# Substitutions in a minibinder against a mycobacterial MmpS family protein

The target is an MmpS family transport accessory protein from Mycolicibacterium goodii, possibly a single domain of it.

Target sequence: MVAYKLYANRDWTVTFEVTGTGTSATIRYWAAEDGGNIFRDDSAALPWAREITLSGSQNAFVLDAFPATEDDTVTCSATVNGQVIVTKTASPGKQVVCLGVNPDARK

Starting binder, 86 residues: VDDDEEFLIVVYIYDKDGDIEVEDATLKNGESTELDTELDGLDITIEAEIKDGIATVTVTTSDGTLTKTAVANPDNNEIGFAFFLN

Predicted complex (target, then binder):
Amino acid sequence: MVAYKLYANRDWTVTFEVTGTGTSATIRYWAAEDGGNIFRDDSAALPWAREITLSGSQNAFVLDAFPATEDDTVTCSATVNGQVIVTKTASPGKQVVCLGVNPDARK
Amino acid sequence: VDDDEEFLIVVYIYDKDGDIEVEDATLKNGESTELDTELDGLDITIEAEIKDGIATVTVTTSDGTLTKTAVANPDNNEIGFAFFLN
């Protein structure tokens, strides 16, 4: 019981997905820490997915995607603990941004 | 930091409803810029500068001003900031 209750602010995982009408997109993600390092892939193949582990001190994430052409659309989503936290689809040619917080973060 | 090193400053602004805006700018040490945007009808002014190797981002709305800083590290030339608007 105690270990179960004490996992708030432990390391947590986020599953990122990006899909779209094109074959590739520019994808960025980071832990939403001020001055933090942003991962970037300028030509990620779609569909794209990645599971990342964030520390308990990292309370939020950002995932964004920019389509390769002005006619393509992109959709981002993020899943934590088997639940979709955020999903968004941008207009053609526009960047999409998914931001979310650790649903288990201590309040 | 080298004065010729370019840094991409990426600013994410979000609210309690999950609406989000992103703006970015490329700056060298000693440069600054102002970006104007809006989120769900709220006008937002973003000021970003790098001075003496420190990146500073200031977000101003009708509700006030928020400021954050970070070291402009040459090993990480894409620097993110996230601001929550209540």

The site combines a strand surface with an adjoining loop. The target's strands present W30, V62, V97 and L99 beside the charged R28, R40, D64 and K88, and the loop runs from D34 to I38. In the starting complex, binder strands 1 and 2 cover much of the strand surface, with binder Y12 in the middle, while strands 6 and 7 meet the loop.

Every structure and effect described here comes from computational prediction, and none is measured. Each trial is compared with the reference, meaning the best design up to that point.

## 1. T33→V

Binder T33 lies in strand 3 and has no stable contact with the target. The substitution is predicted to be tolerated, and the starting design remains the reference. Valine keeps the branched shape of threonine and makes no contact either, so the interface probably has little use for the hydroxyl that is removed.

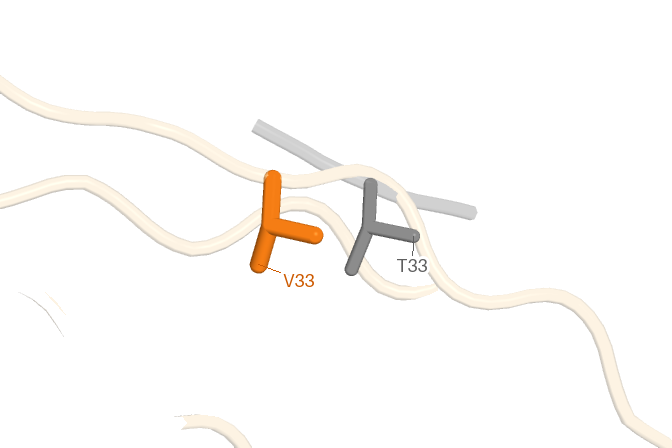
Binder T33→V, with the old side chain in gray and the new one in orange; target residues, blue in these close-ups, are too distant to appear here. These views use one predicted model apiece and draw its polar contacts as dashes; the text counts only contacts that most of the models share.

## 2. Y14→F, A70→Y, G80→W and F81→H

Binder Y14, in strand 1, rests against target L99, and A70, in strand 6, grazes target D34 and G35. In strand 7, G80 shares a backbone hydrogen bond with target G35, and F81 lies against target D34.

The variant ranks worse and is set aside. Its placement on the target is uncertain, so no new contacts can be assigned. Large rings replacing alanine and glycine could crowd the target loop, but the effect cannot be traced to any one of the four substitutions.

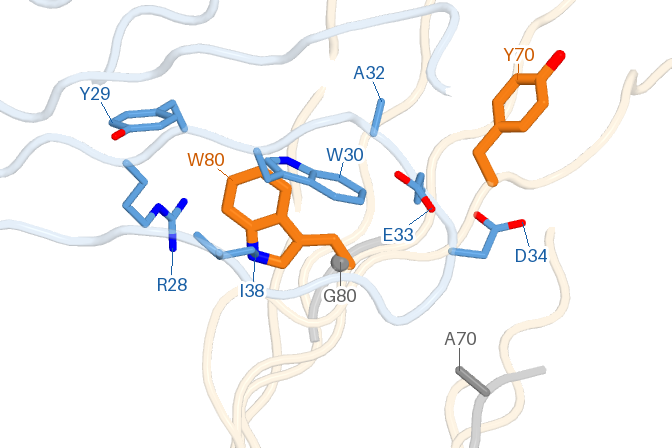
Binder G80→W and A70→Y, overlaid on the reference pose, near target R28, W30, E33, D34 and I38.

## 3. Y14→E

The ring of binder Y14 contacts target L99, and here it alone is replaced, by a smaller, acidic side chain. The result is a large predicted gain, and this variant becomes the reference.

E14 only brushes L99, while contacts shift elsewhere. Binder T69 gains a backbone hydrogen bond with target G35, binder A70 settles against that glycine, and binder E78 gains a backbone hydrogen bond with target I38. Binder I79 loses its contact with G35, and the salt bridges from binder D24 to target R28 and from binder K68 to target D34 disappear. Since glutamate adds no strong contact itself, one plausible reading is that removing the ring lets the binder reseat, improving its backbone pairing with the loop.

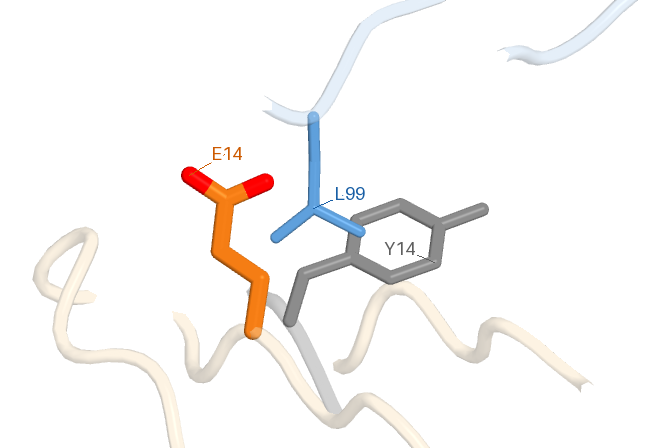
Binder Y14→E beside target L99.

## 4. T69→K

Binder T69, in strand 6, is hydrogen bonded to target G35, backbone to backbone. With lysine here the predicted effect is neutral, and the reference stays. K69 keeps the same bond, which needs only main-chain atoms and so probably leaves some freedom in the choice of side chain.

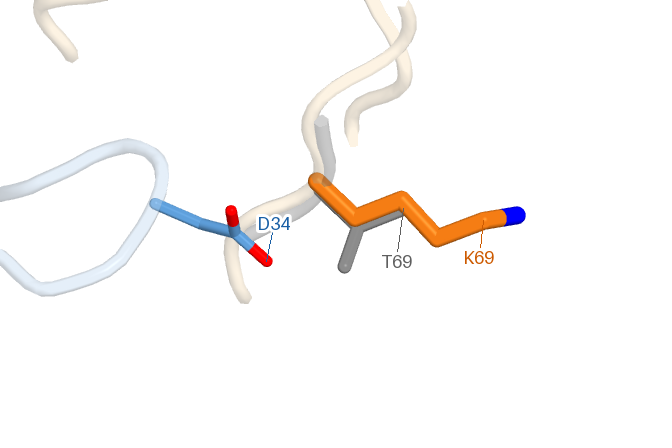
Binder T69→K near target D34.

## 5. F81→P

In the reference, binder F81 of strand 7 lies against target G35. Proline is predicted to be severely damaging and is not retained. The model no longer settles on a reliable complex. Proline removes the aromatic surface, lacks a backbone NH and restricts the chain's geometry, so it may both cost a contact and distort the strand that follows the target loop.

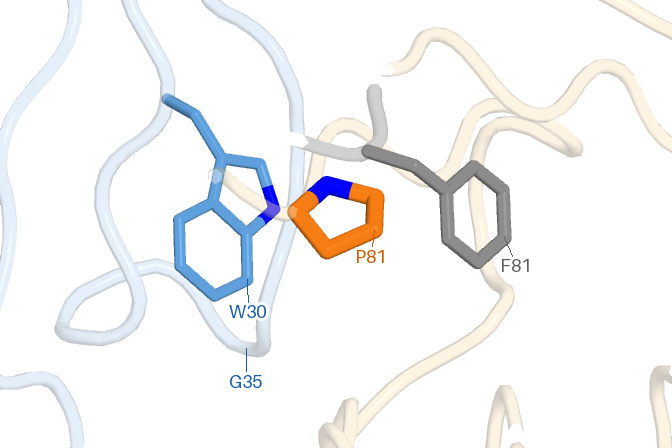
Binder F81→P with target W30 and G35.

## 6. L8→M, V22→L, T69→E and E78→M

Binder L8, in strand 1, has a marginal contact with target R40, and V22, in strand 2, lightly touches target R28, Q95 and V97. Binder T69 bonds to the backbone of target G35. Binder E78, in strand 7, meets target I38 through both packing and a backbone hydrogen bond, and forms a salt bridge with target R40.

Together the substitutions produce a large predicted loss, leaving the reference in place. No dependable binding arrangement emerges. Methionine at 78 cannot form the salt bridge, and glutamate at 69 brings negative charge near target D34. Either could contribute, but the trial does not separate them from the other changes.

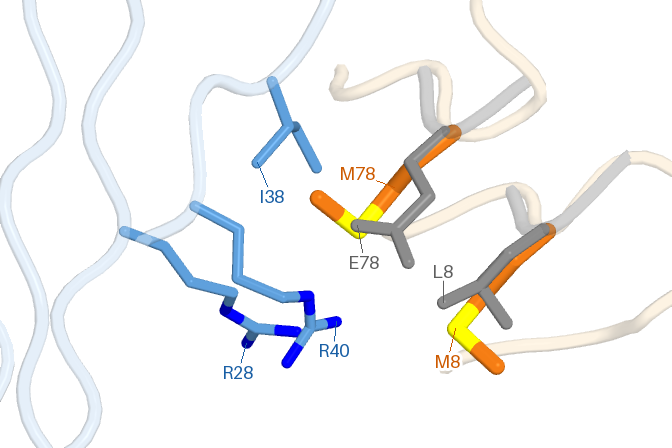
Binder E78→M and L8→M, superimposed on the reference pose, with target R28, I38 and R40.

## 7. K68→N

Binder K68, in strand 6, lies against target D34. The asparagine variant is predicted to bind much more weakly and is discarded.

N68 makes only glancing contact with target D34 and G35. New hydrogen bonds involving the backbone link binder N76 and E78 to target N37, but do not compensate. A long, positive side chain probably suits this acidic part of the loop better than a short, neutral one, even without a persistent salt bridge.

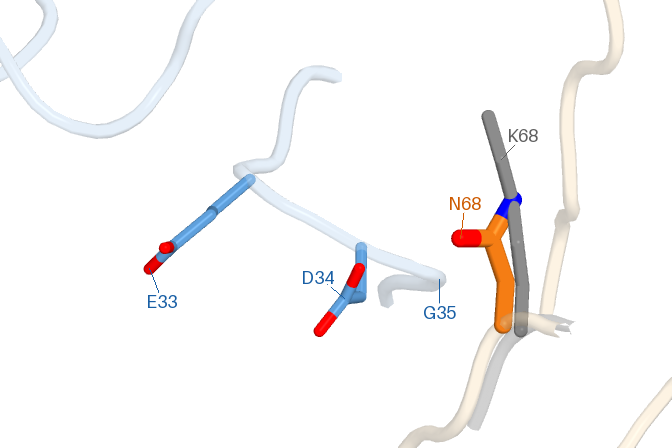
Binder K68→N beside target E33, D34 and G35.

## 8. D40→N

Binder D40 sits in a loop and does not engage the target. Removing its charge leaves the ranking essentially unchanged, and the reference is kept. N40 is also out of contact, which likely explains the indifference. A hydrogen bond from the backbone of binder G18 to target K88, seen in the starting complex, reappears without evident benefit.

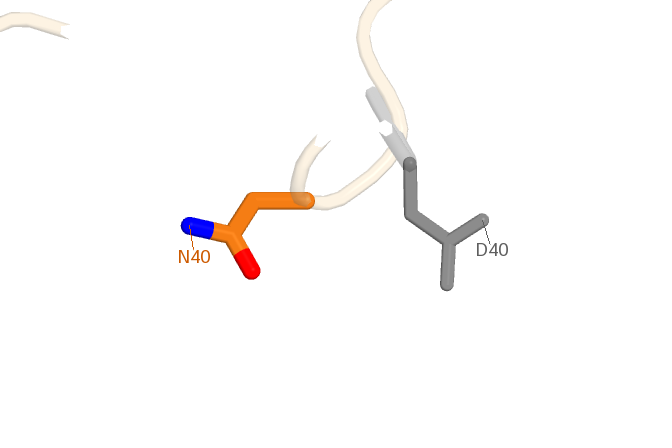
Binder D40→N, with no target residue near enough to show.

## 9. Y12→F, K68→S, F81→Y and A82→Y

Binder Y12, in strand 1, nestles among target W30, V62, D64, V97 and L99 and forms hydrogen bonds with target R28 and D64. Binder K68 contacts target D34, while F81 and A82, in strand 7, contact target G35 and W30, respectively.

This combination ranks far worse and is dropped. The position of the binder is too uncertain to read contacts from. Phenylalanine lacks the hydroxyl that suits Y12 to its polar neighbours, serine removes the length and charge of K68, and tyrosine at 82 may crowd target W30. The K68 change echoes trial 7, but the share of each substitution is unknown.

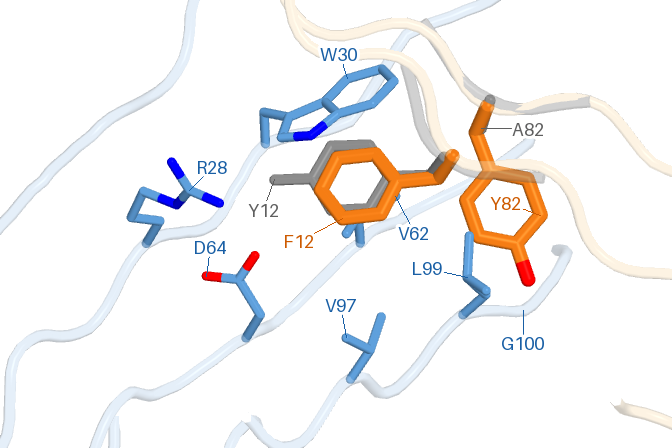
Binder Y12→F and A82→Y, placed on the reference pose, among target R28, W30, V62, D64, V97 and L99.

## 10. G80→P

Binder G80, in strand 7, now shares its backbone hydrogen bond with target G36. The predicted effect of proline is strongly negative, so glycine stays.

P80 touches target W30, G35, G36 and I38, its backbone bond moves to G35, and the bond from binder G18 to target K88 appears. However, binder V10 loses target I38, and binder T69 and A70 both lose target G35. The ring seems to make its own contacts by displacing others. A residue with no side chain probably lets the two backbones fit most closely.

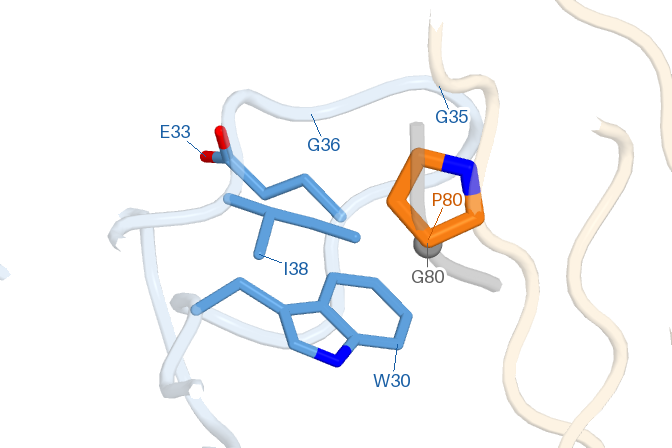
Binder G80→P among target W30, E33, G35, G36 and I38.

## 11. E78→A

Binder E78 holds target I38 by packing and a backbone hydrogen bond, and pairs its charge with target R40. Shortening it to alanine gives a predicted loss, and the reference stands. A78 preserves both interactions with I38 but has no salt bridge. This points to the charge pair with R40 as a useful contribution, consistent with trial 6, where the acid is also removed.

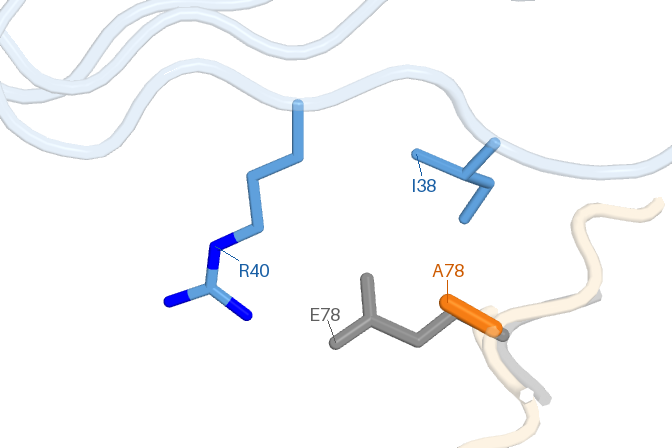
Binder E78→A with target I38 and R40.

## 12. I20→V

Binder I20, in strand 2, covers target V97 and L99. Valine is predicted to be tolerated, though it does not displace the reference. The shorter side chain keeps V97 and loses L99, while binder F84 gains contact with target G100 and binder G18 bonds to target K88. Contact with V97 may be sufficient here, or the small adjustments may offset one another.

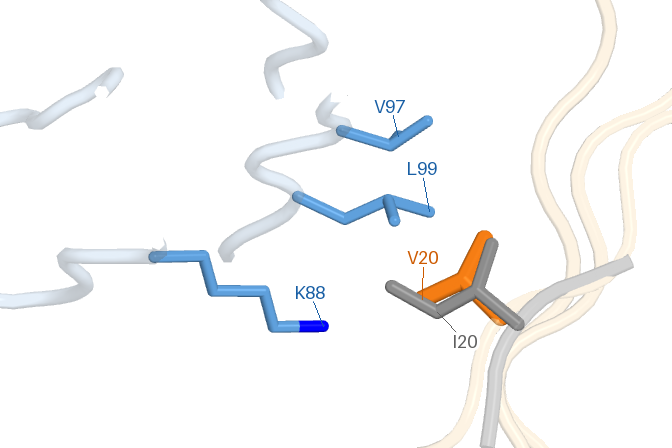
Binder I20→V near target K88, V97 and L99.

## 13. D24→E, E34→R, T37→V and N76→H

Binder D24, in strand 2, has had no lasting target contact since trial 3. Binder E34 and T37, in strand 3, also have none, and N76, in a binder loop, rests against target N37.

The set is predicted to be advantageous, and all four substitutions enter the new reference. E24 forms a salt bridge with target R28, H76 maintains the contact with target N37, and binder R34 and V37 stay clear of the interface. The extra methylene of glutamate may supply the reach needed for R28. That is an attractive explanation, but no variant tests it alone.

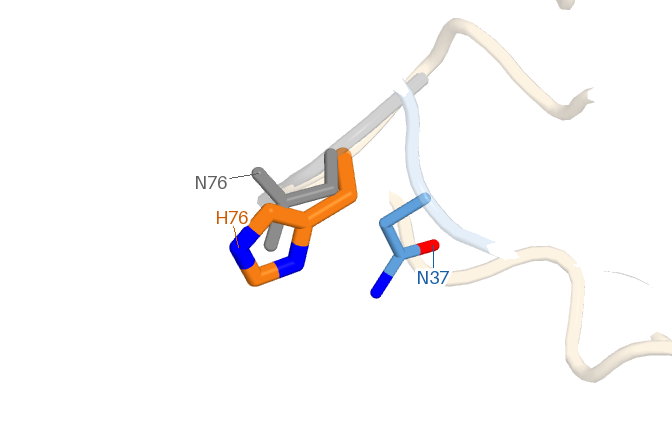
Binder N76→H beside target N37.

## 14. T33→V

The substitution from trial 1 recurs in the current reference, where binder T33 still makes no regular contact with the target. The variant ranks about the same and is not adopted. V33 also remains out of contact, suggesting that the nearby changes in strand 3 have given this position no new role.

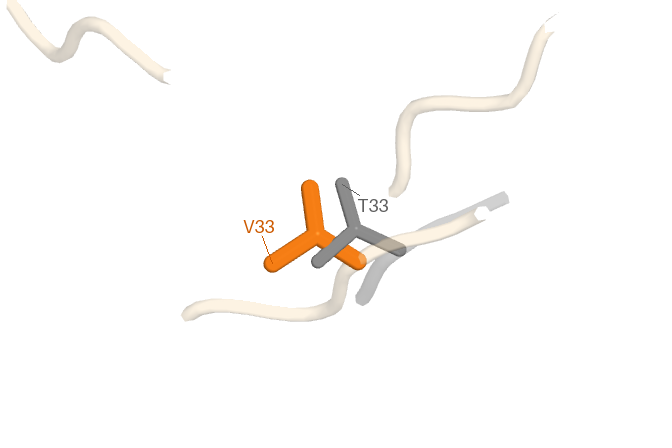
Binder T33→V, with no target residue within drawing range.

## 15. D36→E

Binder D36 is another strand 3 residue without a consistent target partner. Glutamate brings neither a predicted gain nor a loss, so the reference is unchanged. E36 has the same charge and finds no partner either, and its added length presumably has nothing to reach.

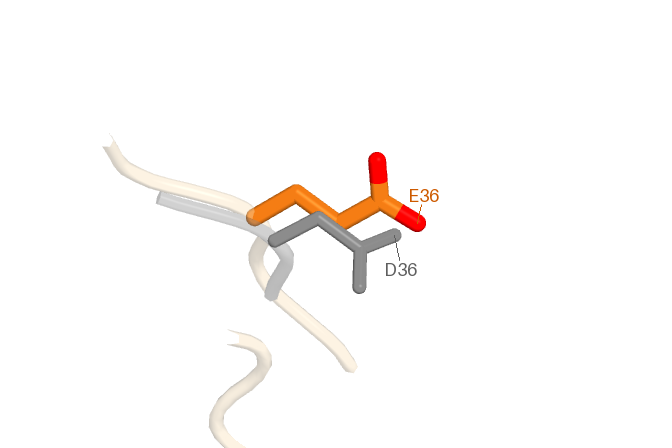
Binder D36→E, with no target residue close by.

## 16. F84→L

Binder F84, in strand 7, spreads across target A60, L99, G100 and V101. Leucine is predicted to be tolerated, and the reference retains phenylalanine. L84 contacts only L99, and the bond between binder G18 and target K88 appears again. A smaller hydrophobic side chain seems adequate, so the wider coverage of the ring may add little.

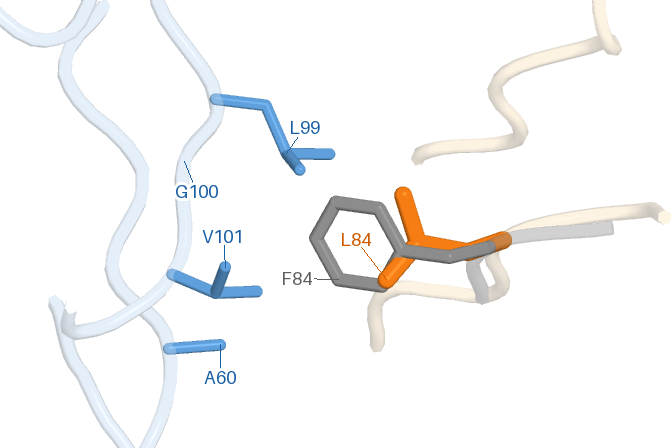
Binder F84→L with target A60, L99, G100 and V101.

## 17. K68→N

Binder K68 still lies against target D34 when the substitution from trial 7 is repeated. It is predicted to be highly damaging, and lysine is kept. This time N68 maintains contact with D34, and binder G18 gains its bond to target K88. Simply touching D34 therefore appears insufficient, and the two trials together suggest that the charge or reach of lysine is what matters.

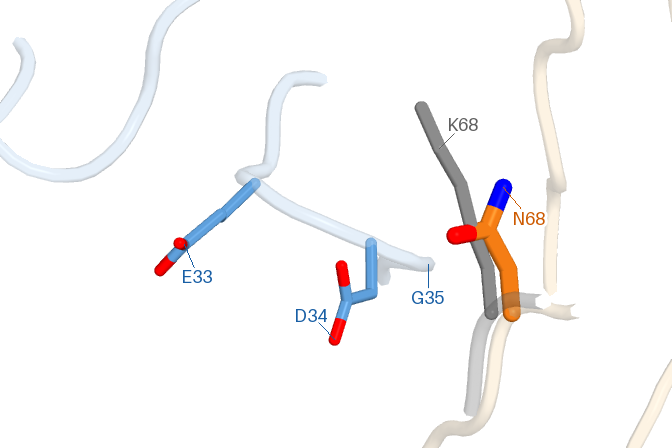
Binder K68→N next to target E33, D34 and G35.

## 18. A72→L

Binder A72 lies in the loop after strand 6, with no sustained target contact. The leucine variant is predicted to bind more tightly and becomes the reference.

L72 does not engage the target either. The bond from binder G18 to target K88 is gained, but it also appears in neutral and damaging variants, so the contacts do not explain the result. Leucine might steady the binder's own loop, although this is conjecture.

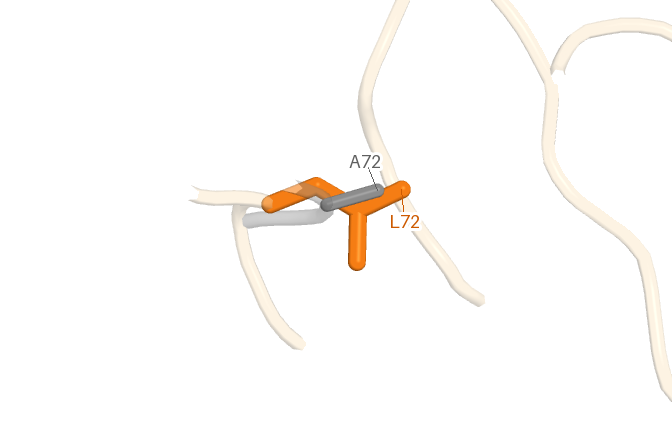
Binder A72→L, with no target residue near enough to be drawn.

## 19. A70→Q

Binder A70, in strand 6, sits against target G35. With glutamine the predicted effect is negative, and the reference holds. Q70 still contacts G35, but the bond from binder G18 to target K88 is lost. A small side chain probably fits this close approach to the loop more easily, which would also agree with the A70→Y variant in trial 2.

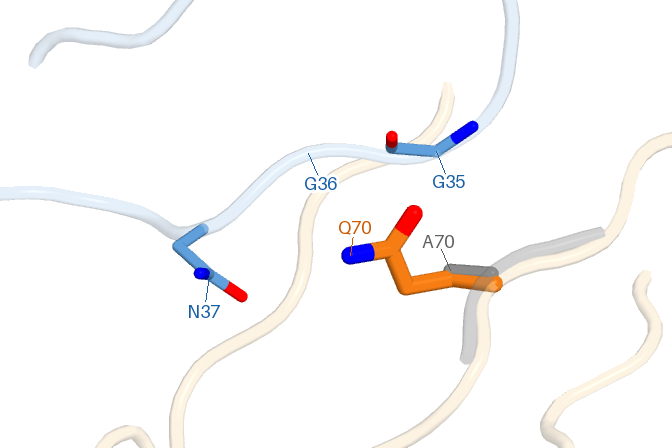
Binder A70→Q beside target G35, G36 and N37.

## The final design

The best design overall comes from trial 18 and carries Y14→E, D24→E, E34→R, T37→V, A72→L and N76→H. It ranks far better than the starting binder, and its interface is predicted with confidence.

Final sequence: VDDDEEFLIVVYIEDKDGDIEVEEATLKNGESTRLDVELDGLDITIEAEIKDGIATVTVTTSDGTLTKTAVLNPDHNEIGFAFFLN

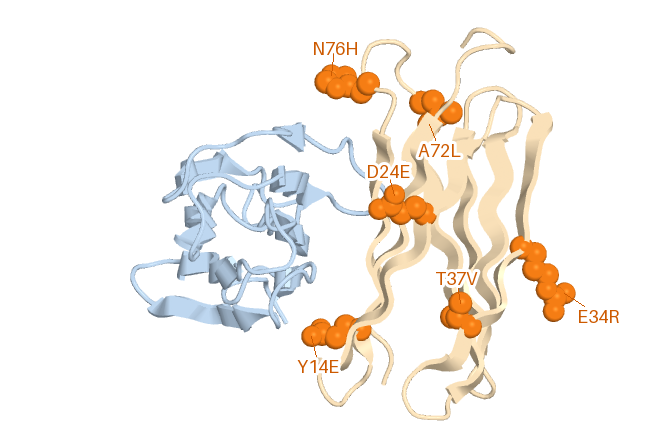
The whole final complex, with the target in pale blue, the binder in pale orange and the side chains that differ from the start as orange spheres.

## What the predictions favor against this target

The predictions favor close backbone pairing with the target loop, from binder T69 to target G35, G80 to target G36 and E78 to target I38. Glycine at binder position 80 and alanine at 70 suit this fit. Proline at 80 or 81 and a larger side chain at 70 are best avoided.

Charged partners flank the loop. The clearest preferences are for lysine at binder position 68, beside target D34, and glutamate at 78, opposite target R40. Neutral replacements at either rank worse. Glutamate at 24 reaches target R28, although its benefit is seen only in combination.

On the target's strands, binder Y12 provides a ring for W30, V62 and V97 and a hydrogen bond to D64, though it is never varied alone. Binder V10 and A82 add nonpolar contacts with target I38 and W30. Positions 20 and 84 cover the region around target V97 and L99 and accept somewhat smaller hydrophobic residues. At position 14, glutamate is strongly preferred to tyrosine despite touching the target less. Away from the interface, leucine at 72 is favored for reasons that remain unclear, while conservative substitutions at 33, 36 and 40 make little predicted difference.